# Side-chain requirements of a minibinder against MraZ

An arginine on one strand of MraZ, a transcriptional regulator from a Clostridiales bacterium, offers a binder both a positive charge and a long side chain to rest against. The starting design, a three-helix minibinder of 75 residues, uses both.

Target sequence: MADLELTNGMQDAAAPVMPDMTGLSDEDRALIEKYSHTFTGTFAHTLDSKGRMVIPLAFRDMLGKTFTVAPEFDFKSIAVYPELAYVHMRESHDKALQETGNPERKKYLQWLDAYTFRAQECDGQGRVLLPARLRQIILGEDKDVDIMGAGDHLRIAVRVKCEDQLMDFIANIDSVLANM

Starting design: SSPEERRAEAFRTFRRSLLAAAAEEDPEQRKADFDAVTENLFELADELGELGGREGQLLFERMLQLYAEYRFAAQ

Modelled complex:
């Protein structure tokens, strides 16, 4: 059983601590600061009956005051973007469409936009209501999710599906490494 | 009561309900007990936010971490 004593847990596990920057070169300092804005890690979480989640404290400043909730590219998980990351992702699609005129990309973007919810906020305790339509099509009835760092955004998926995806990736790891 | 006392009481209440849910052996009742802990945890966010300061945020984060540890531990 984990130790549940209030004093030990609250004070020692408090906030992420920035690395000691003393003595670092300007280049090393810039690298640390760059990657302090990279979303990493996995956090198991259960939605409440209303479909609310809590954004991990470590990610709230990185997301900014408002953020965008959208499907991931394959519609199998939910993405939570800082606004700049969303704009970059969405602009990359527009550029690709302008270059090729691909009708499948145009159709894809119609659905992506229809299920993208801009200007979302969490409350002072990090609670946010995930859009009901995204919950319905991507999460179904399962309230147990993983919240995962995905570099420039967060990814939210049903926990058992995340486990399946990880096992599949591991089973194919030699092929992945050969193509890097 | 003081903010510190209120935070300690909130944590004790949460801990009690979490441990009880984790000890439940009947799967249907265990699920219901954890669902109730989830609802209470989300409601406690208002109280912890009203107490203000960094301590309320950190305690809520700790409670979420502990919930996940017990919720997703194998029996």
């Amino acid at each position: 059983m984990a130790d549940l004593e209030l004093t030990n847990g609250m004070q020692d596990a408090a906030a992420p601590v920035m690395p000691d920057m003393t003595g670092l070169s300007d280049e090393d300092r810039a690298l640390i600061e760059k990657y302090s804005h990279t979303f990493t890690g996995t956090f198991a979480h259960t939605l409440d009956s209303k479909g609310r989640m809590v954004i991990p404290l470590a990610f709230r400043d990185m997301l900014g005051k408002t953020f965008t909730v959208a499907p991931e590219f394959d519609f199998k998980s939910i993405a939570v973007y800082p606004e700049l990351a969303y704009v970059h992702m969405r602009e990359s699609h527009d550029k690709a469409l302008q270059e090729t005129g691909n009708p499948e990309r145009k159709k894809y973007l119609q659905w992506l936009d229809a299920y993208t919810f801009r200007a979302q906020e969490c409350d002072g305790q990090g609670r946010v209501l995930l859009p009901a339509r995204l919950r319905q099509i991507i999460l179904g009835e399962d309230k147990d999710v993983d919240i995962m760092g995905a570099g420039d955004h967060l990814r939210i998926a049903v926990r058992v599906k995340c486990e399946d995806q990880l096992m599949d990736f591991i089973a194919n790891i030699d092929s992945v490494l050969a193509n890097m | 009561s003081s903010p510190e006392e209120r935070r300690a009481e909130a944590f004790r209440t949460f801990r009690r309900s979490l441990l009880a849910a984790a000890a439940e052996e009947d799967p249907e009742q265990r699920k219901a007990d954890f669902d109730a802990v989830t609802e209470n945890l989300f409601e406690l966010a208002d109280e912890l936010g009203e107490l203000g300061g960094r301590e309320g945020q950190l305690l809520f984060e700790r409670m979420l971490q502990l919930y996940a540890e017990y919720r997703f531990a194998a029996q």

All structures and binding outcomes here come from computation, not experiment.

The arginine, target R127, meets F42, A45 and D46 of binder helix 2. Helix 3 runs across target A44, T46 and V54, while helix 1 touches the target's N-terminal loop. Each variant mutates the baseline, the best binder so far.

## 1. L66I + Q75R

In helix 3, L66 rests on target L4; the terminal Q75 has no lasting partner. The variant ranks better and becomes the baseline. I66 only grazes target D3 and L4, R75 stays free, and binder R71 replaces Y67 against target T46. These contacts do not clearly explain the gain.

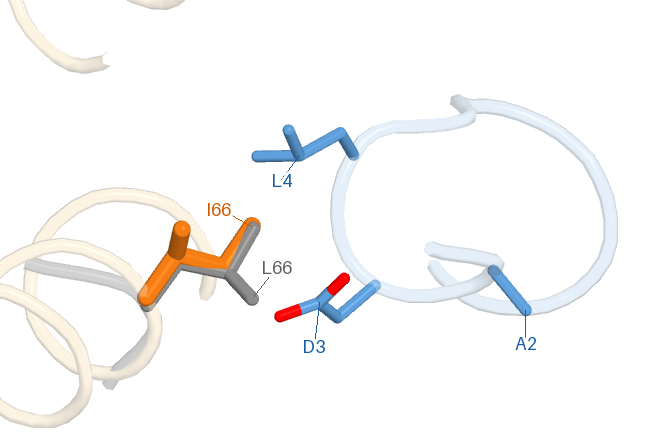
L66I beside target A2, D3 and L4, with the old side chain gray, the new one orange and target residues blue. These views use one predicted model apiece and draw its polar contacts as dashes; the text follows the consensus of the predictions, so the two can differ.

## 2. L19R + Q65Y + F72Y

L19 in helix 1 touches target L4. In helix 3, Q65 is unengaged and F72 lies against target A44, H45, D144 and R159. Predicted affinity is far lower. No reliable arrangement of the complex emerges, so the loss cannot be traced to one mutation.

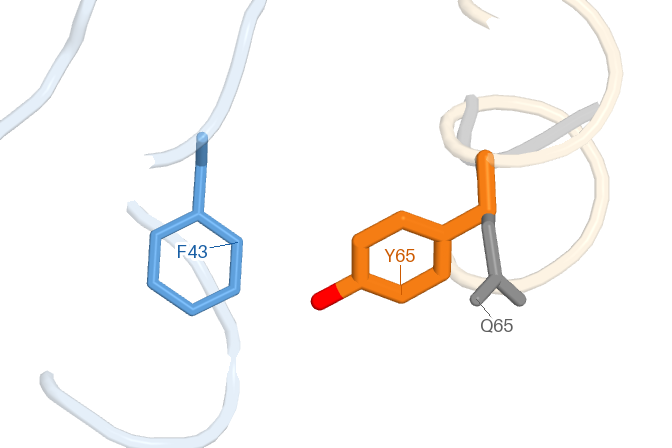
Q65Y near target F43, superimposed on the baseline pose.

## 3. T38N + E61V + L64I

T38 in helix 2 contacts target D48. In helix 3, E61 bonds to the backbone of target L57 and pairs with target R60, while L64 covers target V54. The variant is a much poorer predicted binder and cannot be placed with confidence. Valine can make neither of the glutamate's polar interactions, which may contribute.

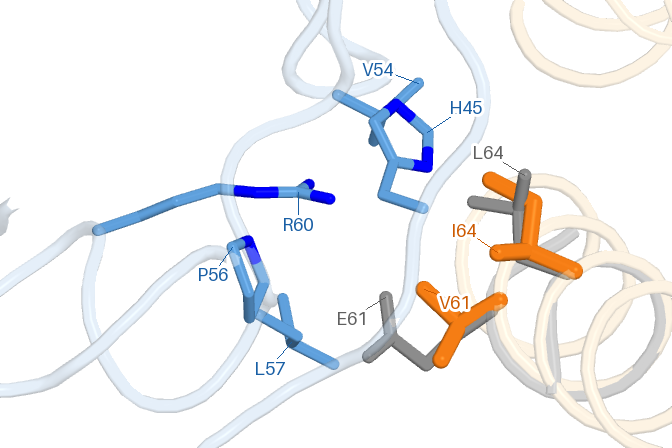
E61V and L64I on the baseline pose, with target H45, V54, L57 and R60.

## 4. L18F + A45P

L18 in helix 1 brushes target L4, and A45 sits against target Q125 and R127. Computed binding goes down sharply. The binder shifts, neither new residue holds a contact, and binder F42 leaves target R127. Proline, lacking a backbone hydrogen-bond donor, probably distorts helix 2.

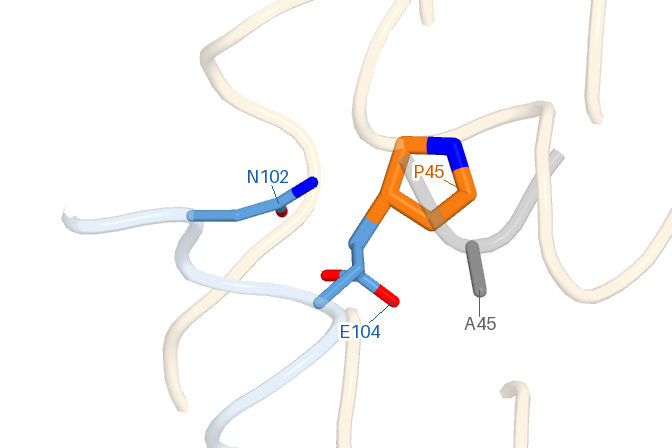
A45P with target N102 and E104, the old binder superimposed on the new pose.

## 5. E39D + Q57E + F72Y

E39 in helix 2 hydrogen-bonds to target S49, close to the target's acidic D48. Q57 in helix 3 bonds to the backbone of target G124, and F72 meets target A44, H45, D144 and R159. The variant outperforms the baseline in silico, and all three mutations are kept.

D39 preserves the bonds to target S49, E57 leans on target L57, and Y72 gains a hydrogen bond to target E163. Binder E43 also pairs with target R52. The new polar contacts plausibly help, although F72Y was also in variant 2 and cannot be credited alone.

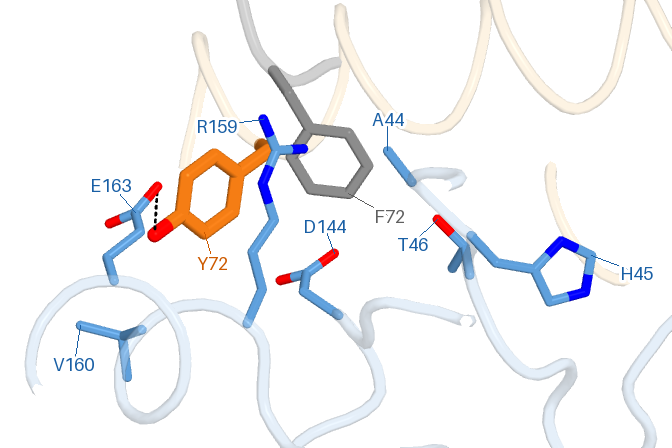
F72Y among target A44, H45, D144, R159 and E163.

## 6. F42M + A45F + R54F

F42 nestles among target D48, R52, M53, V54 and R127, and A45 adjoins target Q125 and R127. R54 in helix 3 skims target A15, P16 and L57. This combination ranks far worse, with no dependable bound structure. Removing a well-surrounded ring while adding bulk one turn away may spoil the fit of helix 2.

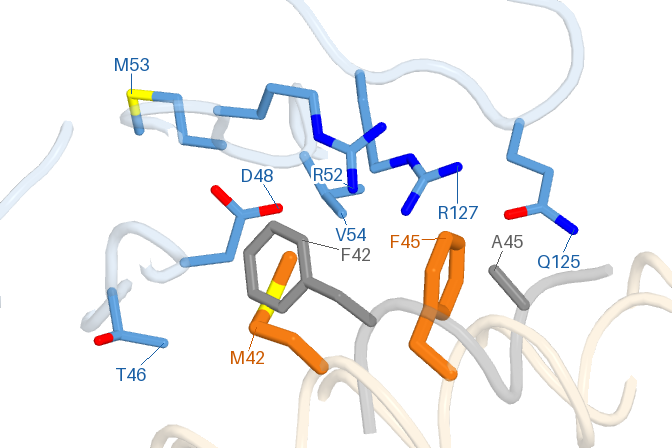
F42M and A45F with target D48, R52, M53, V54, Q125 and R127.

## 7. F60Y + Q65Y

F60 in helix 3 presses on target V54, while Q65 lightly touches target F43 and A44. Predicted affinity is lower. Y65 reaches target A2 and A44, but Y60 only grazes target V54 and Q125, and binder D39 loses its bond to the backbone of target S49. A hydroxyl may be unwelcome beside the nonpolar valine.

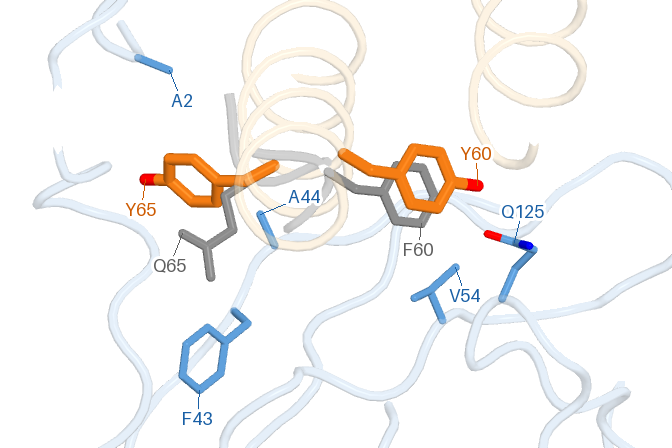
Q65Y and F60Y with target A2, F43, A44, V54 and Q125.

## 8. E55V + E69K

In helix 3, E55 just reaches target M10, whereas E69 touches target A44 and forms a salt bridge with target R159. The variant underperforms heavily in silico, and its placement is uncertain. Repulsion between the new lysine and that arginine is a likely contributor.

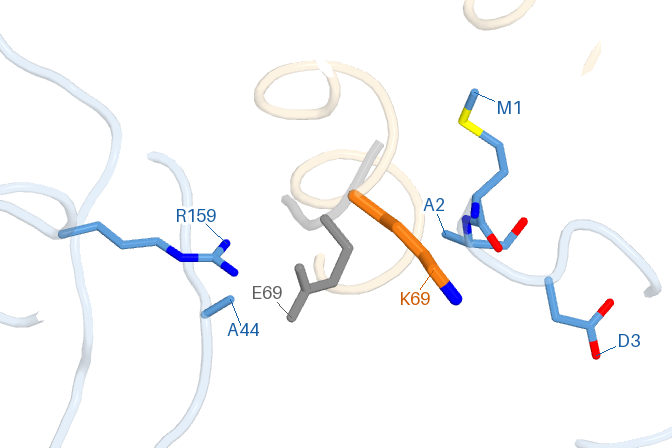
E69K on the baseline pose, near target A2, A44 and R159.

## 9. A45V + E61L + L64G

A45 abuts target Q125 and R127, E61 bonds to the backbone of target L57, and L64 covers target H45 and V54. Computed binding drops steeply, leaving no trustworthy pose. Crowding by valine, a missing hydrogen bond and a helix loosened by glycine are all possible causes.

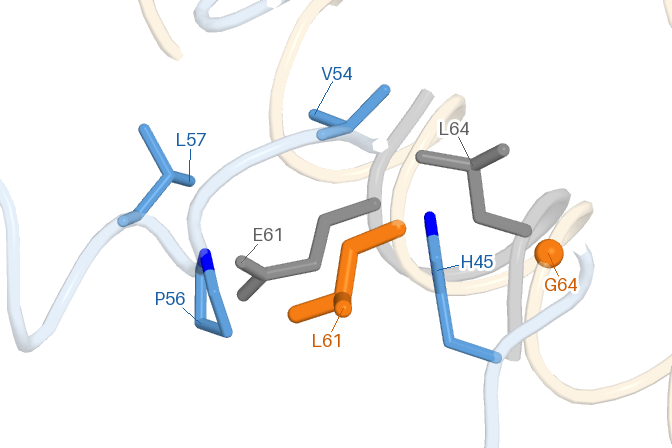
E61L and L64G on the baseline pose, with target H45, V54, P56 and L57.

## 10. A45E + R54I

A45 lies against target Q125 and R127, and R54 has only glancing contacts with target A15, P16 and L57. The variant ranks much worse and yields no convincing complex. Glutamate might seem suited to a neighbouring arginine, but all four replacements of A45 accompany large losses. Space may be limiting, although none was tested alone.

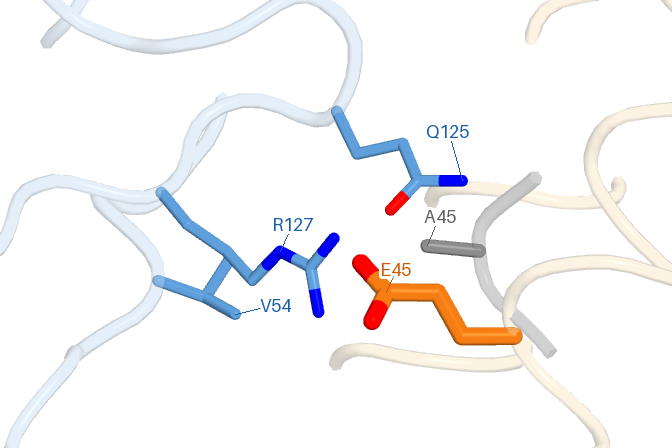
A45E beside target V54, Q125 and R127.

## 11. F42Y + Y72P

F42 occupies the patch around target M53, V54 and R127; Y72 contacts target D144, R159 and E163. Predicted affinity is much lower, and the binding mode is unresolved. Proline removes the ring and its hydrogen bond, while a hydroxyl at position 42 may be costly to bury.

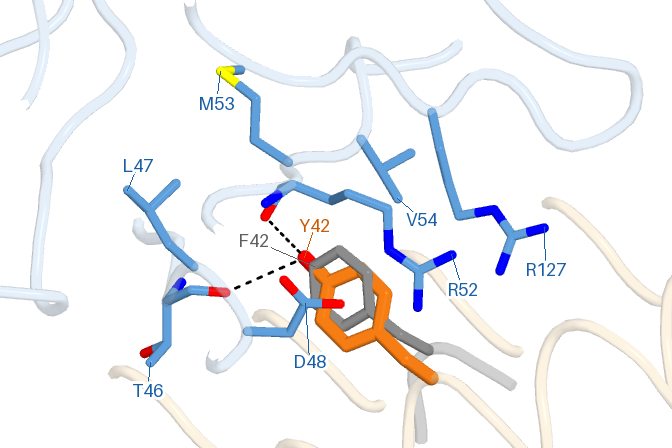
F42Y among target D48, R52, M53, V54 and R127.

## 12. L58E + Y67N

In helix 3, L58 touches target A13 and Y67 is back against target T46. The variant is a better predicted binder and becomes the baseline. E58 only brushes target L57, as N67 does target T46, while binder D35 gains a salt bridge to target K143. The benefit may be indirect, since the mutated residues' own contacts do not account for it.

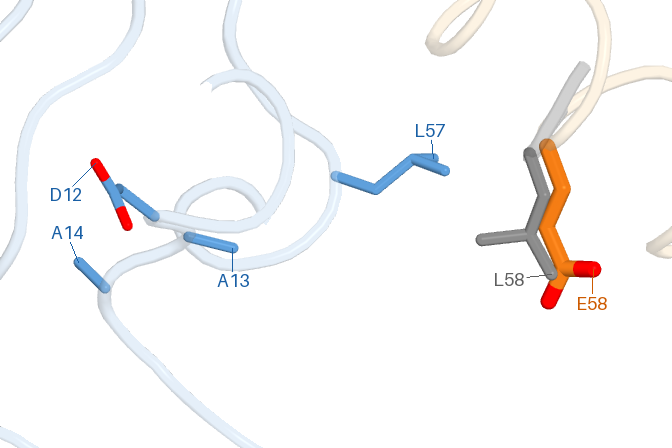
L58E near target D12, A13, A14 and L57.

## 13. D35Y + Q65F

D35 in helix 2 pairs with target K143, and Q65 skims target M10, F43 and A44. Computed binding goes down. Y35 contacts target T46 and K143 and hydrogen-bonds to target D144, while F65 meets target F43. These additions apparently fail to offset the lost salt bridge and reduced packing by binder R71 and Y72.

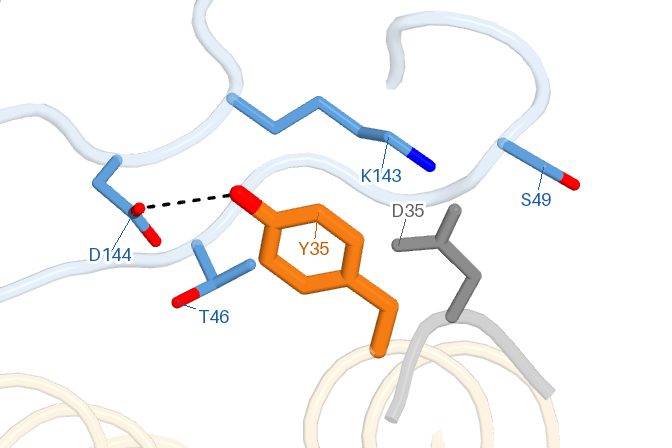
D35Y with target T46, S49, K143 and D144.

## 14. D35E + D46W

D35 and D46 form salt bridges with target K143 and R127, respectively. The variant underperforms in silico. E35 lies against target S49 instead, and W46 scarcely reaches target Q125 and R127. Losing both ion pairs is the likely cause; keeping the charge at position 35 does not by itself keep the bridge.

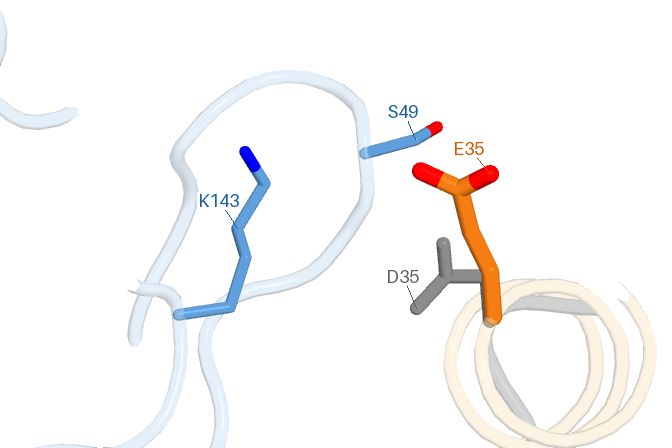
D35E with target S49 and K143.

## 15. E43Y + R62T

E43 in helix 2 pairs with target K50 and R52, and R62 in helix 3 rests on target L6. The result is a far poorer predicted binder with no credible docked position. Tyrosine cannot balance those two positive charges, which may explain part of the loss.

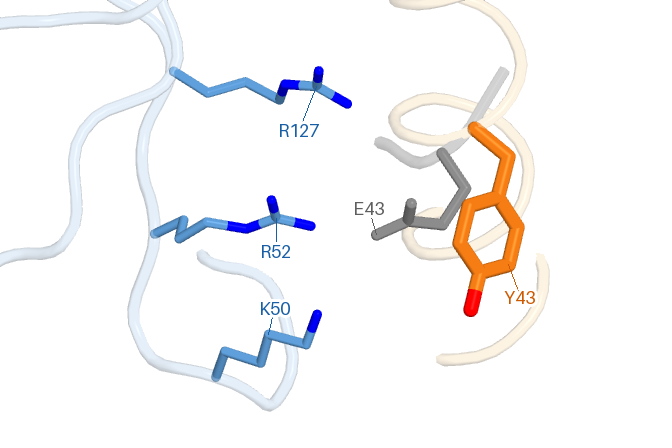
E43Y on the baseline pose, with target K50, R52 and R127.

## 16. R15E + D39W + L64N

R15 in helix 1 touches target L4, D39 hydrogen-bonds to target S49, and L64 covers target H45 and V54. The variant ranks far worse. E15 disengages, and W39 touches the serine without bonding to it. N64 bonds to target H45 and the backbone of target T46 but leaves target V54. The new bonds seem insufficient to replace the old interactions.

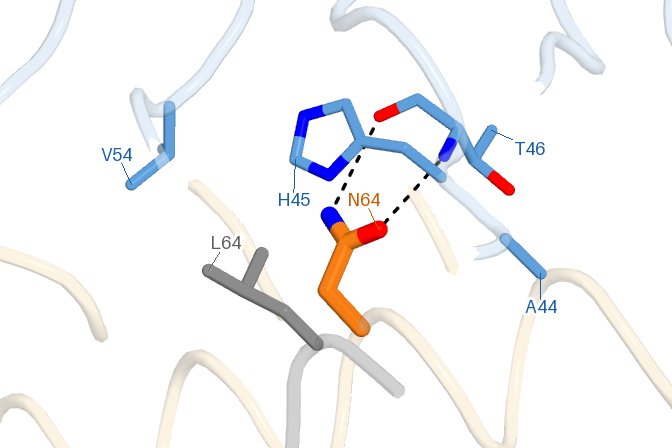
L64N with target A44, H45, T46 and V54.

## 17. F60V + A68L

F60 contacts target V54, and A68, farther along helix 3, faces target A44 and H45. Computed binding goes down greatly. V60 has no stable contact, while L68 merely keeps alanine's partners. As in variant 7, reduced cover of target V54 may matter, and leucine could also wedge the surfaces apart.

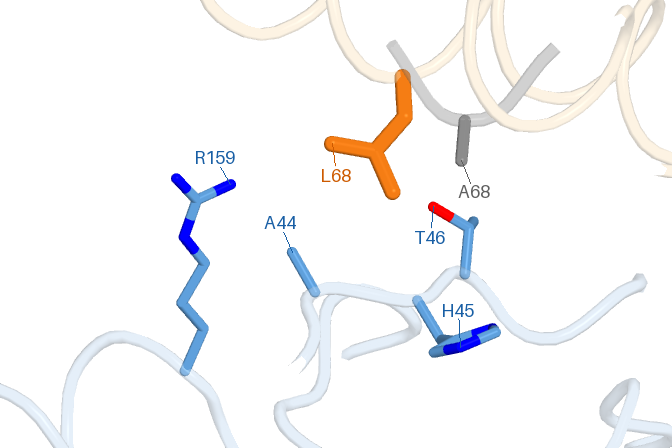
A68L beside target A44, H45, T46 and R159.

## 18. D39E + F42M + A68V

D39 bonds to target S49, F42 fills the patch by target M53 and R127, and A68 meets target A44 and H45. Predicted affinity is far lower. All three replacements keep their partners, but binder L64 loses target H45, binder E69 its bridge to target R159, and binder Y72 its contact with target D144. Extra bulk at position 68 may displace helix 3, though the mutations cannot be separated.

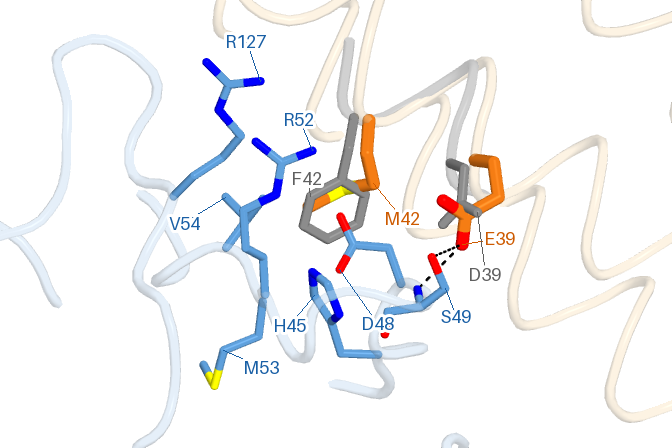
F42M and D39E with target D48, S49, R52, M53, V54 and R127.

## What MraZ asks of a binder

The best design is variant 12, which carries E39D + Q57E + L58E + L66I + Y67N + F72Y + Q75R and ranks far better than the start, with a confidently predicted interface.

Final design: SSPEERRAEAFRTFRRSLLAAAAEEDPEQRKADFDAVTDNLFELADELGELGGREGEELFERMLQINAEYRYAAR

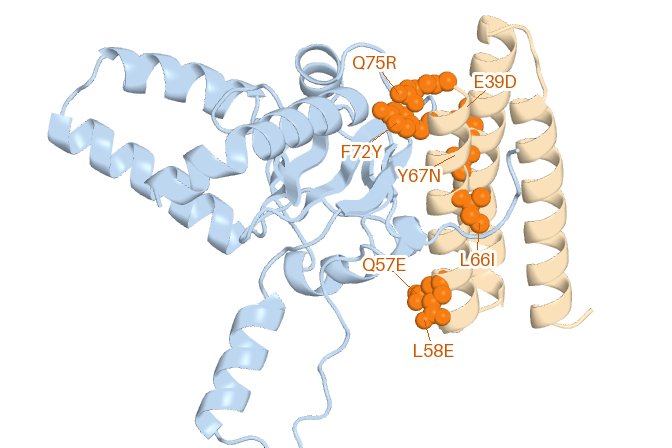
The final complex, with the target pale blue, the binder pale orange and side chains differing from the start as orange spheres.

Because mutations always came in groups, individual preferences remain inferences. In helix 2, the predictions favor phenylalanine at 42 and a small alanine at 45, both against target R127. Acidic residues surround them: binder D35 for target K143, D39 for target S49, E43 for target K50 and R52, and D46 for target R127.

In helix 3, they favor nonpolar F60 and L64 over target V54, and a small residue at 68. Polar anchors complete the face: binder E61 to the backbone of target L57, E69 to target R159, R71 to target D144, and Y72 to target E163. The predictions disfavor bulk at 45 or 68, aromatic rings at 65, proline or glycine in the contacting helices, and trading salt bridges for larger side chains.